# Reading a minibinder's interface with a YkgJ family protein

The surface this binder covers combines hydrophobic side chains, exposed loop backbone and strands that offer hydrogen bonds. It belongs to a YkgJ family cysteine cluster protein from unclassified Candidatus Bathyarchaeota, and the sequence may be a single domain of that protein.

Target sequence: MNEAVAVITFDPKNGTPKDLKLTTNLRFKCKRCAALCCKLGGPPLTRKDVEQIKKAGYRVNDFLEPINRNVKVLPQTCGTLKTRADGSCIFLQSDNEQKQFTCSIYDFRPALCRLYPFSFEKQGSNSIALKIIPCCMGLNNPEGEQLTEHFVASRLLEPLMEAMQML

Starting minibinder, 73 residues: SVVDEPARIAIRRVRRVMLLVLIAMMLKNIRRALRRGKVSREAVRRLYRRLEEAKSDEEMFEAVKEEYERVTQ

A model of the two together, with the target as the first chain:
Amino acid sequence: MNEAVAVITFDPKNGTPKDLKLTTNLRFKCKRCAALCCKLGGPPLTRKDVEQIKKAGYRVNDFLEPINRNVKVLPQTCGTLKTRADGSCIFLQSDNEQKQFTCSIYDFRPALCRLYPFSFEKQGSNSIALKIIPCCMGLNNPEGEQLTEHFVASRLLEPLMEAMQML
Amino acid sequence: SVVDEPARIAIRRVRRVMLLVLIAMMLKNIRRALRRGKVSREAVRRLYRRLEEAKSDEEMFEAVKEEYERVTQ
Repeated sequence: MNEAVAVITFDPKNGTPKDLKLTTNLRFKCKRCAALCCKLGGPPLTRKDVEQIKKAGYRVNDFLEPINRNVKVLPQTCGTLKTRADGSCIFLQSDNEQKQFTCSIYDFRPALCRLYPFSFEKQGSNSIALKIIPCCMGLNNPEGEQLTEHFVASRLLEPLMEAMQML
Repeated sequence: SVVDEPARIAIRRVRRVMLLVLIAMMLKNIRRALRRGKVSREAVRRLYRRLEEAKSDEEMFEAVKEEYERVTQ
């Protein structure tokens, strides 16, 4: 939506987080429903994403589609994670009833997957607004983690900084 | 200092990356549906016209999401 759930201010001299202000009470936890996310296919990958997936035991040629000329918003991407014929991510797995979904590389998820469904946009010269994209049932999950300063700093800032390397 | 320069540049260039990436991925799936005959050329042309007329990235997202959901039913 249009409203920020947090605002992050960075030190203009070194770009490190200086202040974080929460503006809402939000809980989040993935419901493993794959309502949108992994069913859309694999995202653009950073160099770090590629290396982490390799460390998990996968060969580059089995998971990476090389540079995609149509990814205009992220021109510095290393490529995209491969997509199945049905359009879903190659690491998407489901149970027999297709009610629960897992990522077979969950502990090595790409930066953009770790950010989903959160979006970041510029607010000021040294500040970023954190917003949600209201497309994920994990938002406002009562069993979820409280969106605290620690949650943002430990779960979202690092993948954000990694993903911005693709800009 | 020098190590932190990329972070400062990236902060100044931050955009609605997640929203735009999701739009692109849904369009890729819609184009796949078009190639497979699951959606008409007319429907895709109407979608692109709606995208040209959209007043915001949020409007673009909703338009693309509507079509994506229709072709994946």

Every structure and every effect on binding here comes from computation, not measurement.

The binder's second helix supplies most of the starting contacts, and its fourth adds F61 and Y68. Each variant changes the current lead, meaning the best design so far, and is compared with it.

## The second helix and the residues around it

Problem: How does D4S with I11V and M18E look for binding?

Solution: Very poor; predicted binding deteriorates sharply. Binder D4 and I11 have no steady contacts, whereas M18 rests against target L112, L115, Y116, S119 and I133. The variant has no reliable bound arrangement. A charge in that greasy patch is the likely culprit, although M18E is not tested alone.

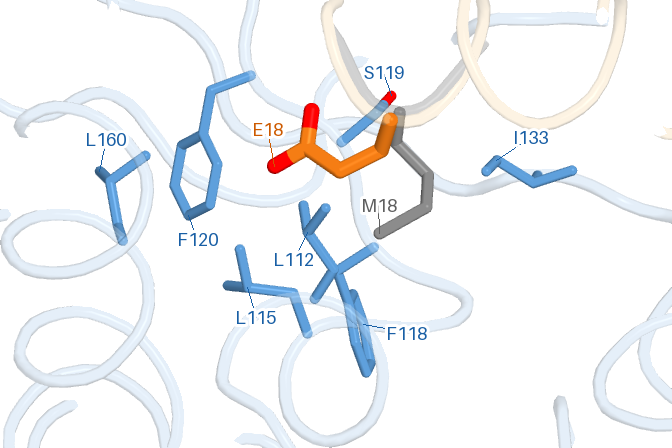
M18E near target L112, L115, S119 and I133, with the old side chain gray, the new one orange and target residues blue. The close-ups each come from a single predicted structure, whose polar contacts are dashed; the text goes by what most predictions agree on, which may be fewer bonds.

Problem: Does V21F make this a weaker binder of the target?

Solution: Yes, weaker in the prediction. Binder V21 fits among target P44, L74 and L112. Phenylalanine touches only target P43 and P44, while binder M25 loses target P43. The ring seems too large for valine's niche.

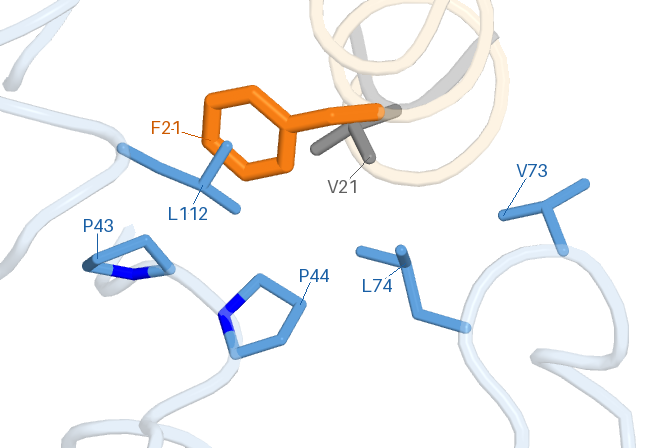
V21F beside target P43, P44, L74 and L112.

Problem: Pick the right word for the R12Q variant's binding: stronger or weaker?

Solution: Neither; it is predicted to be about equal. Binder R12, in the first helix, has no steady partner, while glutamine touches target E121 and hydrogen-bonds to the target's K122 backbone. The binder shifts, gaining contacts near its N-terminus but losing some at its positions 16, 18 and 20, perhaps an even trade. The starting design remains the current lead.

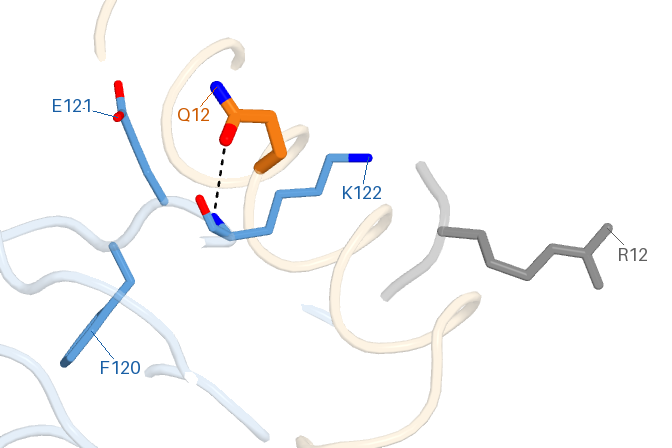
R12Q near target F120, E121 and K122, with the old binder laid onto the new pose.

Problem: What's the likely effect of R15M, R32Q and K65R together?

Solution: Likely a large loss in binding. The original residues only graze the target: binder R15 near target E121, binder R32 near target T83, and binder K65 near target C135. Yet the variant cannot be placed with confidence, which such light contacts do not explain.

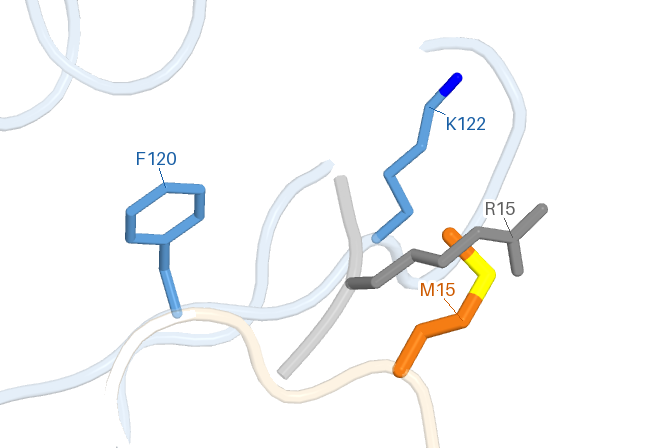
R15M beside target F120 and K122.

Problem: Suppose A7Y, M18G and L19I were present. Would this become a poorer binder?

Solution: No, a better one by prediction, and it becomes the current lead. Binder Y7 reaches target V71, which alanine does not, and binder I19 keeps leucine's contact with target I133. Glycine gives up methionine's packing but makes a backbone hydrogen bond to target S119. Elsewhere, binder V17, A24 and R32 gain target L167, V73 and T83, respectively. Glycine may let the helix settle closer, but the three changes share the credit.

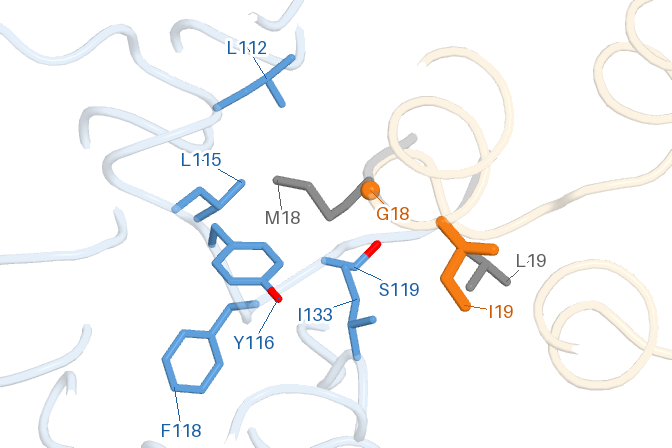
M18G and L19I near target L112, Y116, S119 and I133.

## The flanking helices and the target's loops

Problem: How does Y7F with N29H and Y68Q look for binding?

Solution: Very poor; modelled binding falls steeply. Binder F7 lacks tyrosine's contact with target V71, and binder Q68 keeps target L40 but loses L36. Histidine retains asparagine's bond to the target's L40 backbone and adds target G87. The binder shifts, however, and its G18 and I19 lose their strand contacts, which may outweigh that addition.

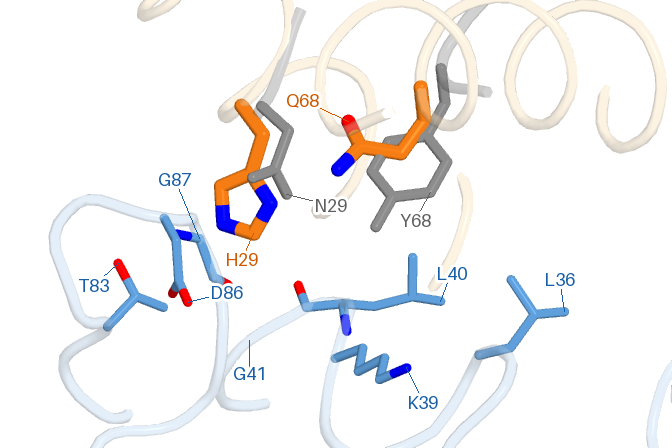
N29H and Y68Q near target L36, L40 and G87.

Problem: Do I11Y, V17L and R31E make this a weaker binder?

Solution: Yes, it is predicted to be weaker. Binder position 11 still touches target V73, position 17 keeps its contacts and adds target A163, and position 31 remains marginal. The losses lie nearby, including binder I19 against target I133 and binder V21 against target L74. Added bulk may be nudging these neighbours away.

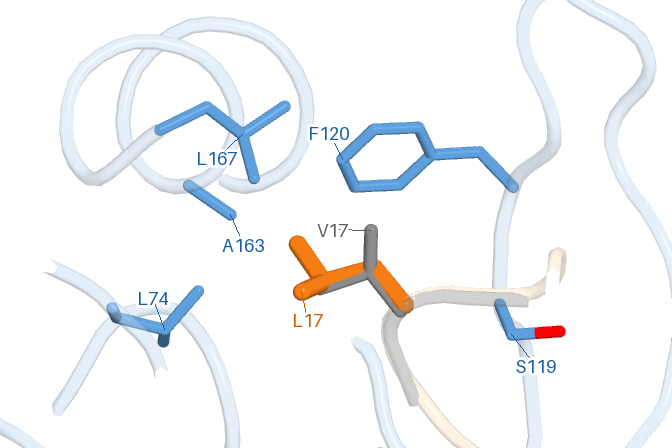
V17L among target L74, F120, A163 and L167.

Problem: With Y7E, I19Q and L20A, is binding stronger or weaker?

Solution: Weaker, as computed. Glutamate loses tyrosine's contact with target V71, and alanine scarcely reaches target V73, where leucine packs. Glutamine trades packing against target I133 for hydrogen bonds to target S119 and the I132 backbone. The new polar contacts apparently do not repay the lost hydrophobic ones.

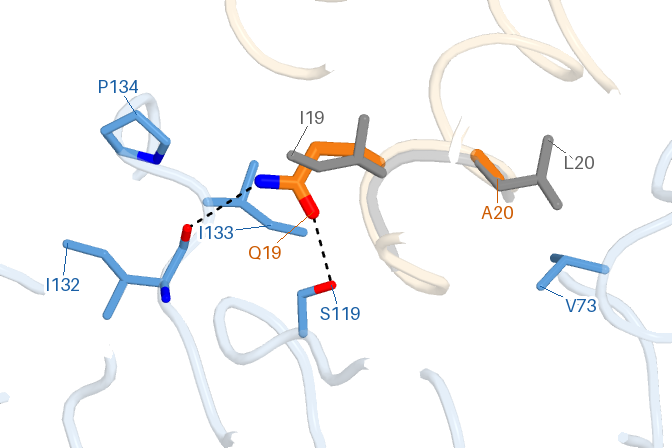
I19Q and L20A near target V73, S119, I132 and I133.

Problem: What's the likely effect of A24I, R32K and K65P?

Solution: Likely a heavy loss in binding. Binder position 24 still touches target V73, and binder K32 keeps the bond to target T83 while adding a salt bridge to target E65. Proline loses lysine's contact with target L36, and binder G18, I19 and V21 also lose contacts. Proline may distort the fourth helix, or isoleucine may crowd the interface; this variant cannot separate the two.

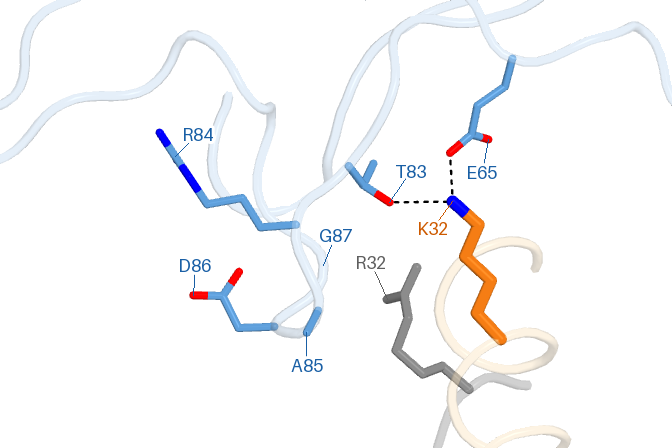
R32K near target E65, T83 and G87.

## The second helix and the patch around target L40

Problem: Suppose L22R were present. Would this become a poorer binder?

Solution: No, it is predicted to be better, and L22R joins the current lead. Like leucine, arginine lies against target Y116 and I133, but it also reaches target L40 and hydrogen-bonds to the target's L36 backbone. Its hydrocarbon stem plausibly does leucine's job while its charged tip finds a carbonyl oxygen.

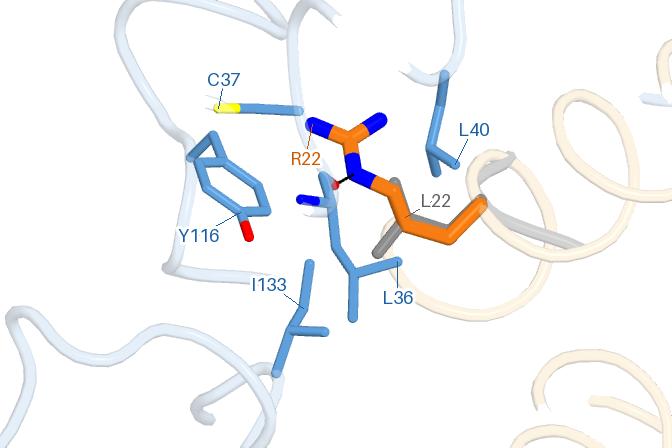
L22R among target L36, L40, Y116 and I133.

Problem: How does A24L look for binding?

Solution: Very poor; computed binding drops sharply. Binder A24 sits against target V73, whereas leucine only brushes target N70 and V73. Binder Y7 and I11 also lose their hold on that loop. There seems to be room here only for a small side chain, which fits the earlier variant containing A24I.

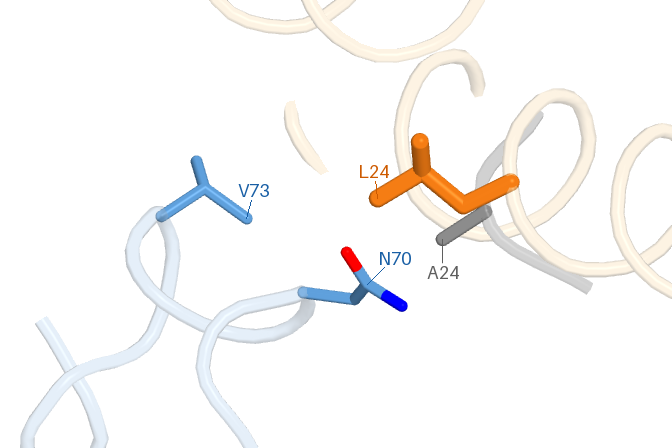
A24L beside target N70 and V73.

Problem: Does Y68D make this a weaker binder?

Solution: Yes, far weaker by prediction. Binder Y68 leans on target L40 from the fourth helix, and with aspartate no dependable complex emerges. A short, charged side chain is probably a poor substitute for a ring covering leucine.

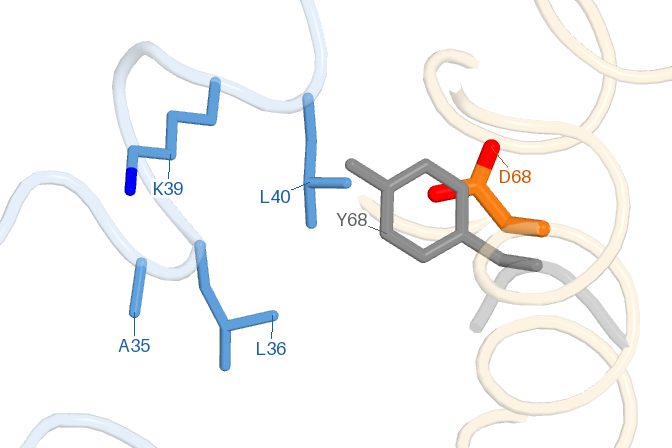
Y68D near target L36, K39 and L40.

Problem: Which word fits the K28Y variant's binding: stronger or weaker?

Solution: Weaker, in the model. Binder K28 forms a salt bridge with target E65. Tyrosine touches and hydrogen-bonds to the same glutamate, and binder M25 and N29 gain contacts, but the charge pairing is gone. That pairing appears to be worth more than its replacements.

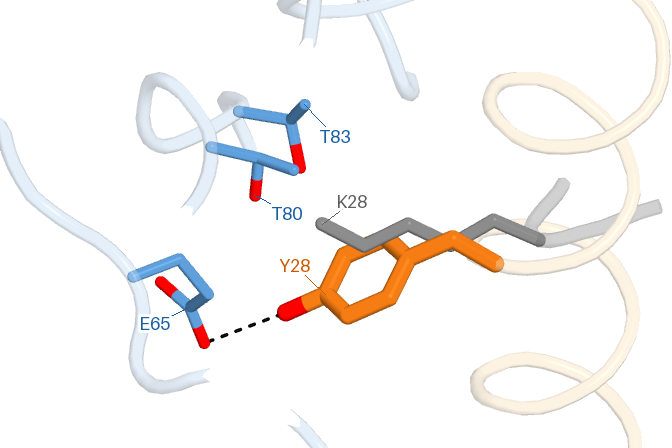
K28Y near target E65, T80 and T83.

## The target's strands and the fourth helix

Problem: What's the likely effect of R16N?

Solution: Likely a gain in binding, and R16N is carried into the current lead. In the loop before the second helix, binder R16 spreads over target N2, S119, E121 and K131 and bonds to the target's I132 backbone. Asparagine keeps that bond and adds one to target S119. Binder E58 gains a bond to the target's N2 backbone, although binder I19 loses target I133. A compact polar side chain seems to suit these strands better.

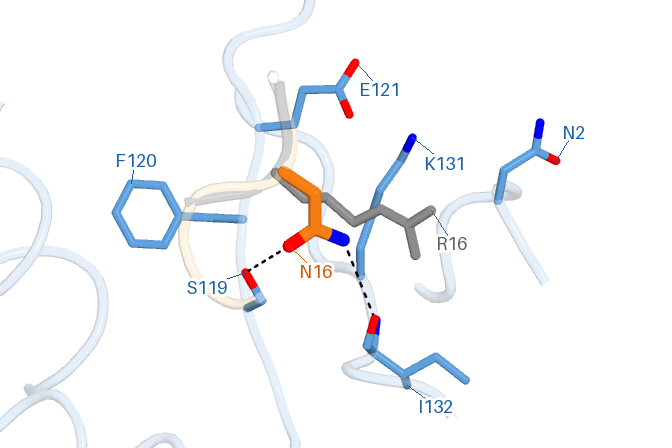
R16N near target N2, S119, E121 and I132.

Problem: Suppose Y68G were present. Would this become a poorer binder?

Solution: Yes, a poorer one is expected. Glycine has no steady contact where tyrosine covers target L40, and binder M25 loses that leucine too, despite gaining target P43. The penalty is milder than for Y68D on the earlier lead, suggesting that removing the ring costs something and adding negative charge costs more.

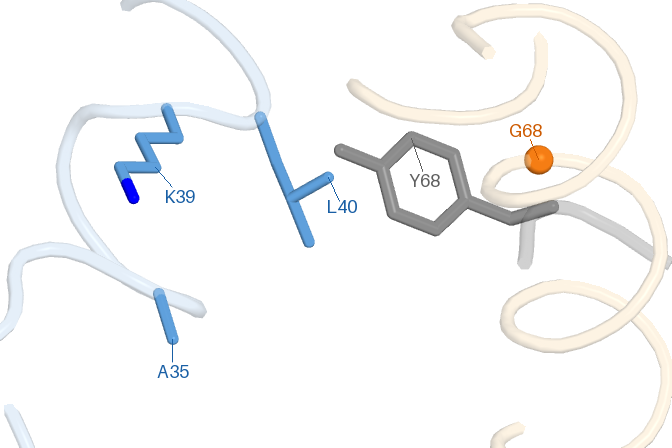
Y68G near target A35, K39 and L40.

Problem: How does G18N look for binding?

Solution: Very poor; predicted binding deteriorates greatly. Asparagine keeps glycine's backbone bond to target S119, adds a bond to the target's F118 backbone, and touches target S119 and I133. Meanwhile, binder R15 loses its salt bridge to target E121, binder N16 its bond to target I132, and binder I19 its contact with target P134. A side chain here probably disturbs the surrounding fit.

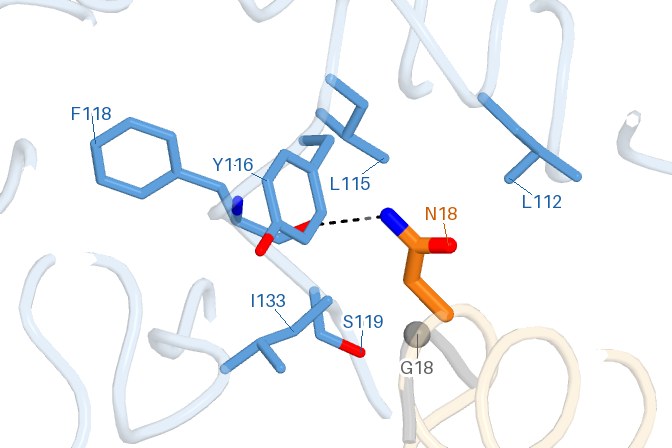
G18N near target F118, S119 and I133.

Problem: Do Y7A, G18M and R22L make this a weaker binder?

Solution: Yes, much weaker in the prediction. All three restore starting residues. Methionine regains its broad packing around target L112, L115 and Y116, but alanine loses target V71, and leucine loses target L40 and the bond to the L36 backbone. Glycine's bond to target S119 and binder R15's salt bridge also disappear. Refilling the hydrophobic patch apparently cannot make up for these losses.

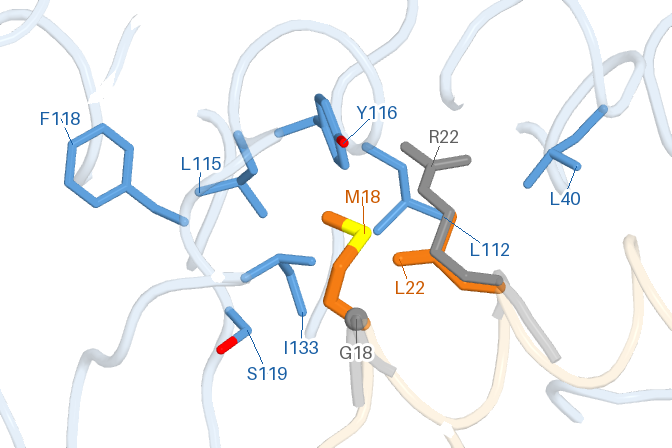
G18M and R22L near target L40, L112, Y116, S119 and I133.

## The whole interface

The best design carries A7Y, R16N, M18G, L19I and L22R. It is predicted to bind far better than the start, with a confidently modelled interface.

Final sequence: SVVDEPYRIAIRRVRNVGILVRIAMMLKNIRRALRRGKVSREAVRRLYRRLEEAKSDEEMFEAVKEEYERVTQ

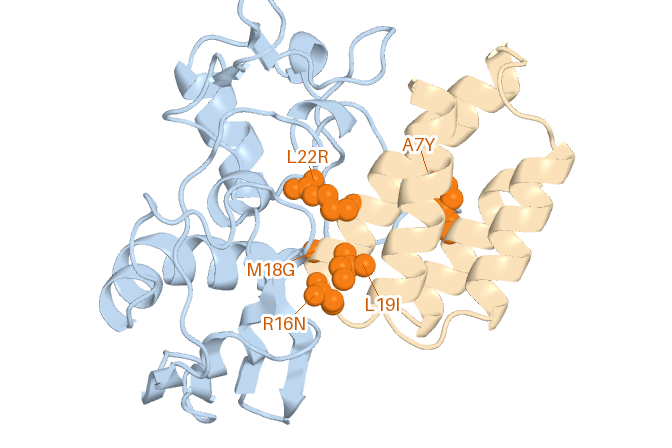
The final complex, with the target pale blue, the binder pale orange and side chains that differ from the start as orange spheres.

Along the target's strands, the predictions favor close hydrogen bonding. Binder N16 bonds to target S119 and I132, binder V17 pairs backbones with target F120, and binder G18 bonds to target S119. Beside them, binder R15 supplies a positive charge for target E121.

On the second helix, they favor valine at 21, a small alanine at 24 and lysine at 28, opposite target E65. Arginine at 22 provides both packing and a hydrogen bond. Binder Y7, I11 and L20 cover target V71 and V73, while binder M25, M26 and the aromatic Y68 surround target L40. Binder F61 covers target I133 to C135, though no variant tests it.

The predictions argue against extra bulk at binder positions 18, 21 and 24, against removing the charge at 28, and against losing the ring at 68. They also favor judging a change by its neighbours, since a side chain can gain contacts of its own while the residues around it lose theirs.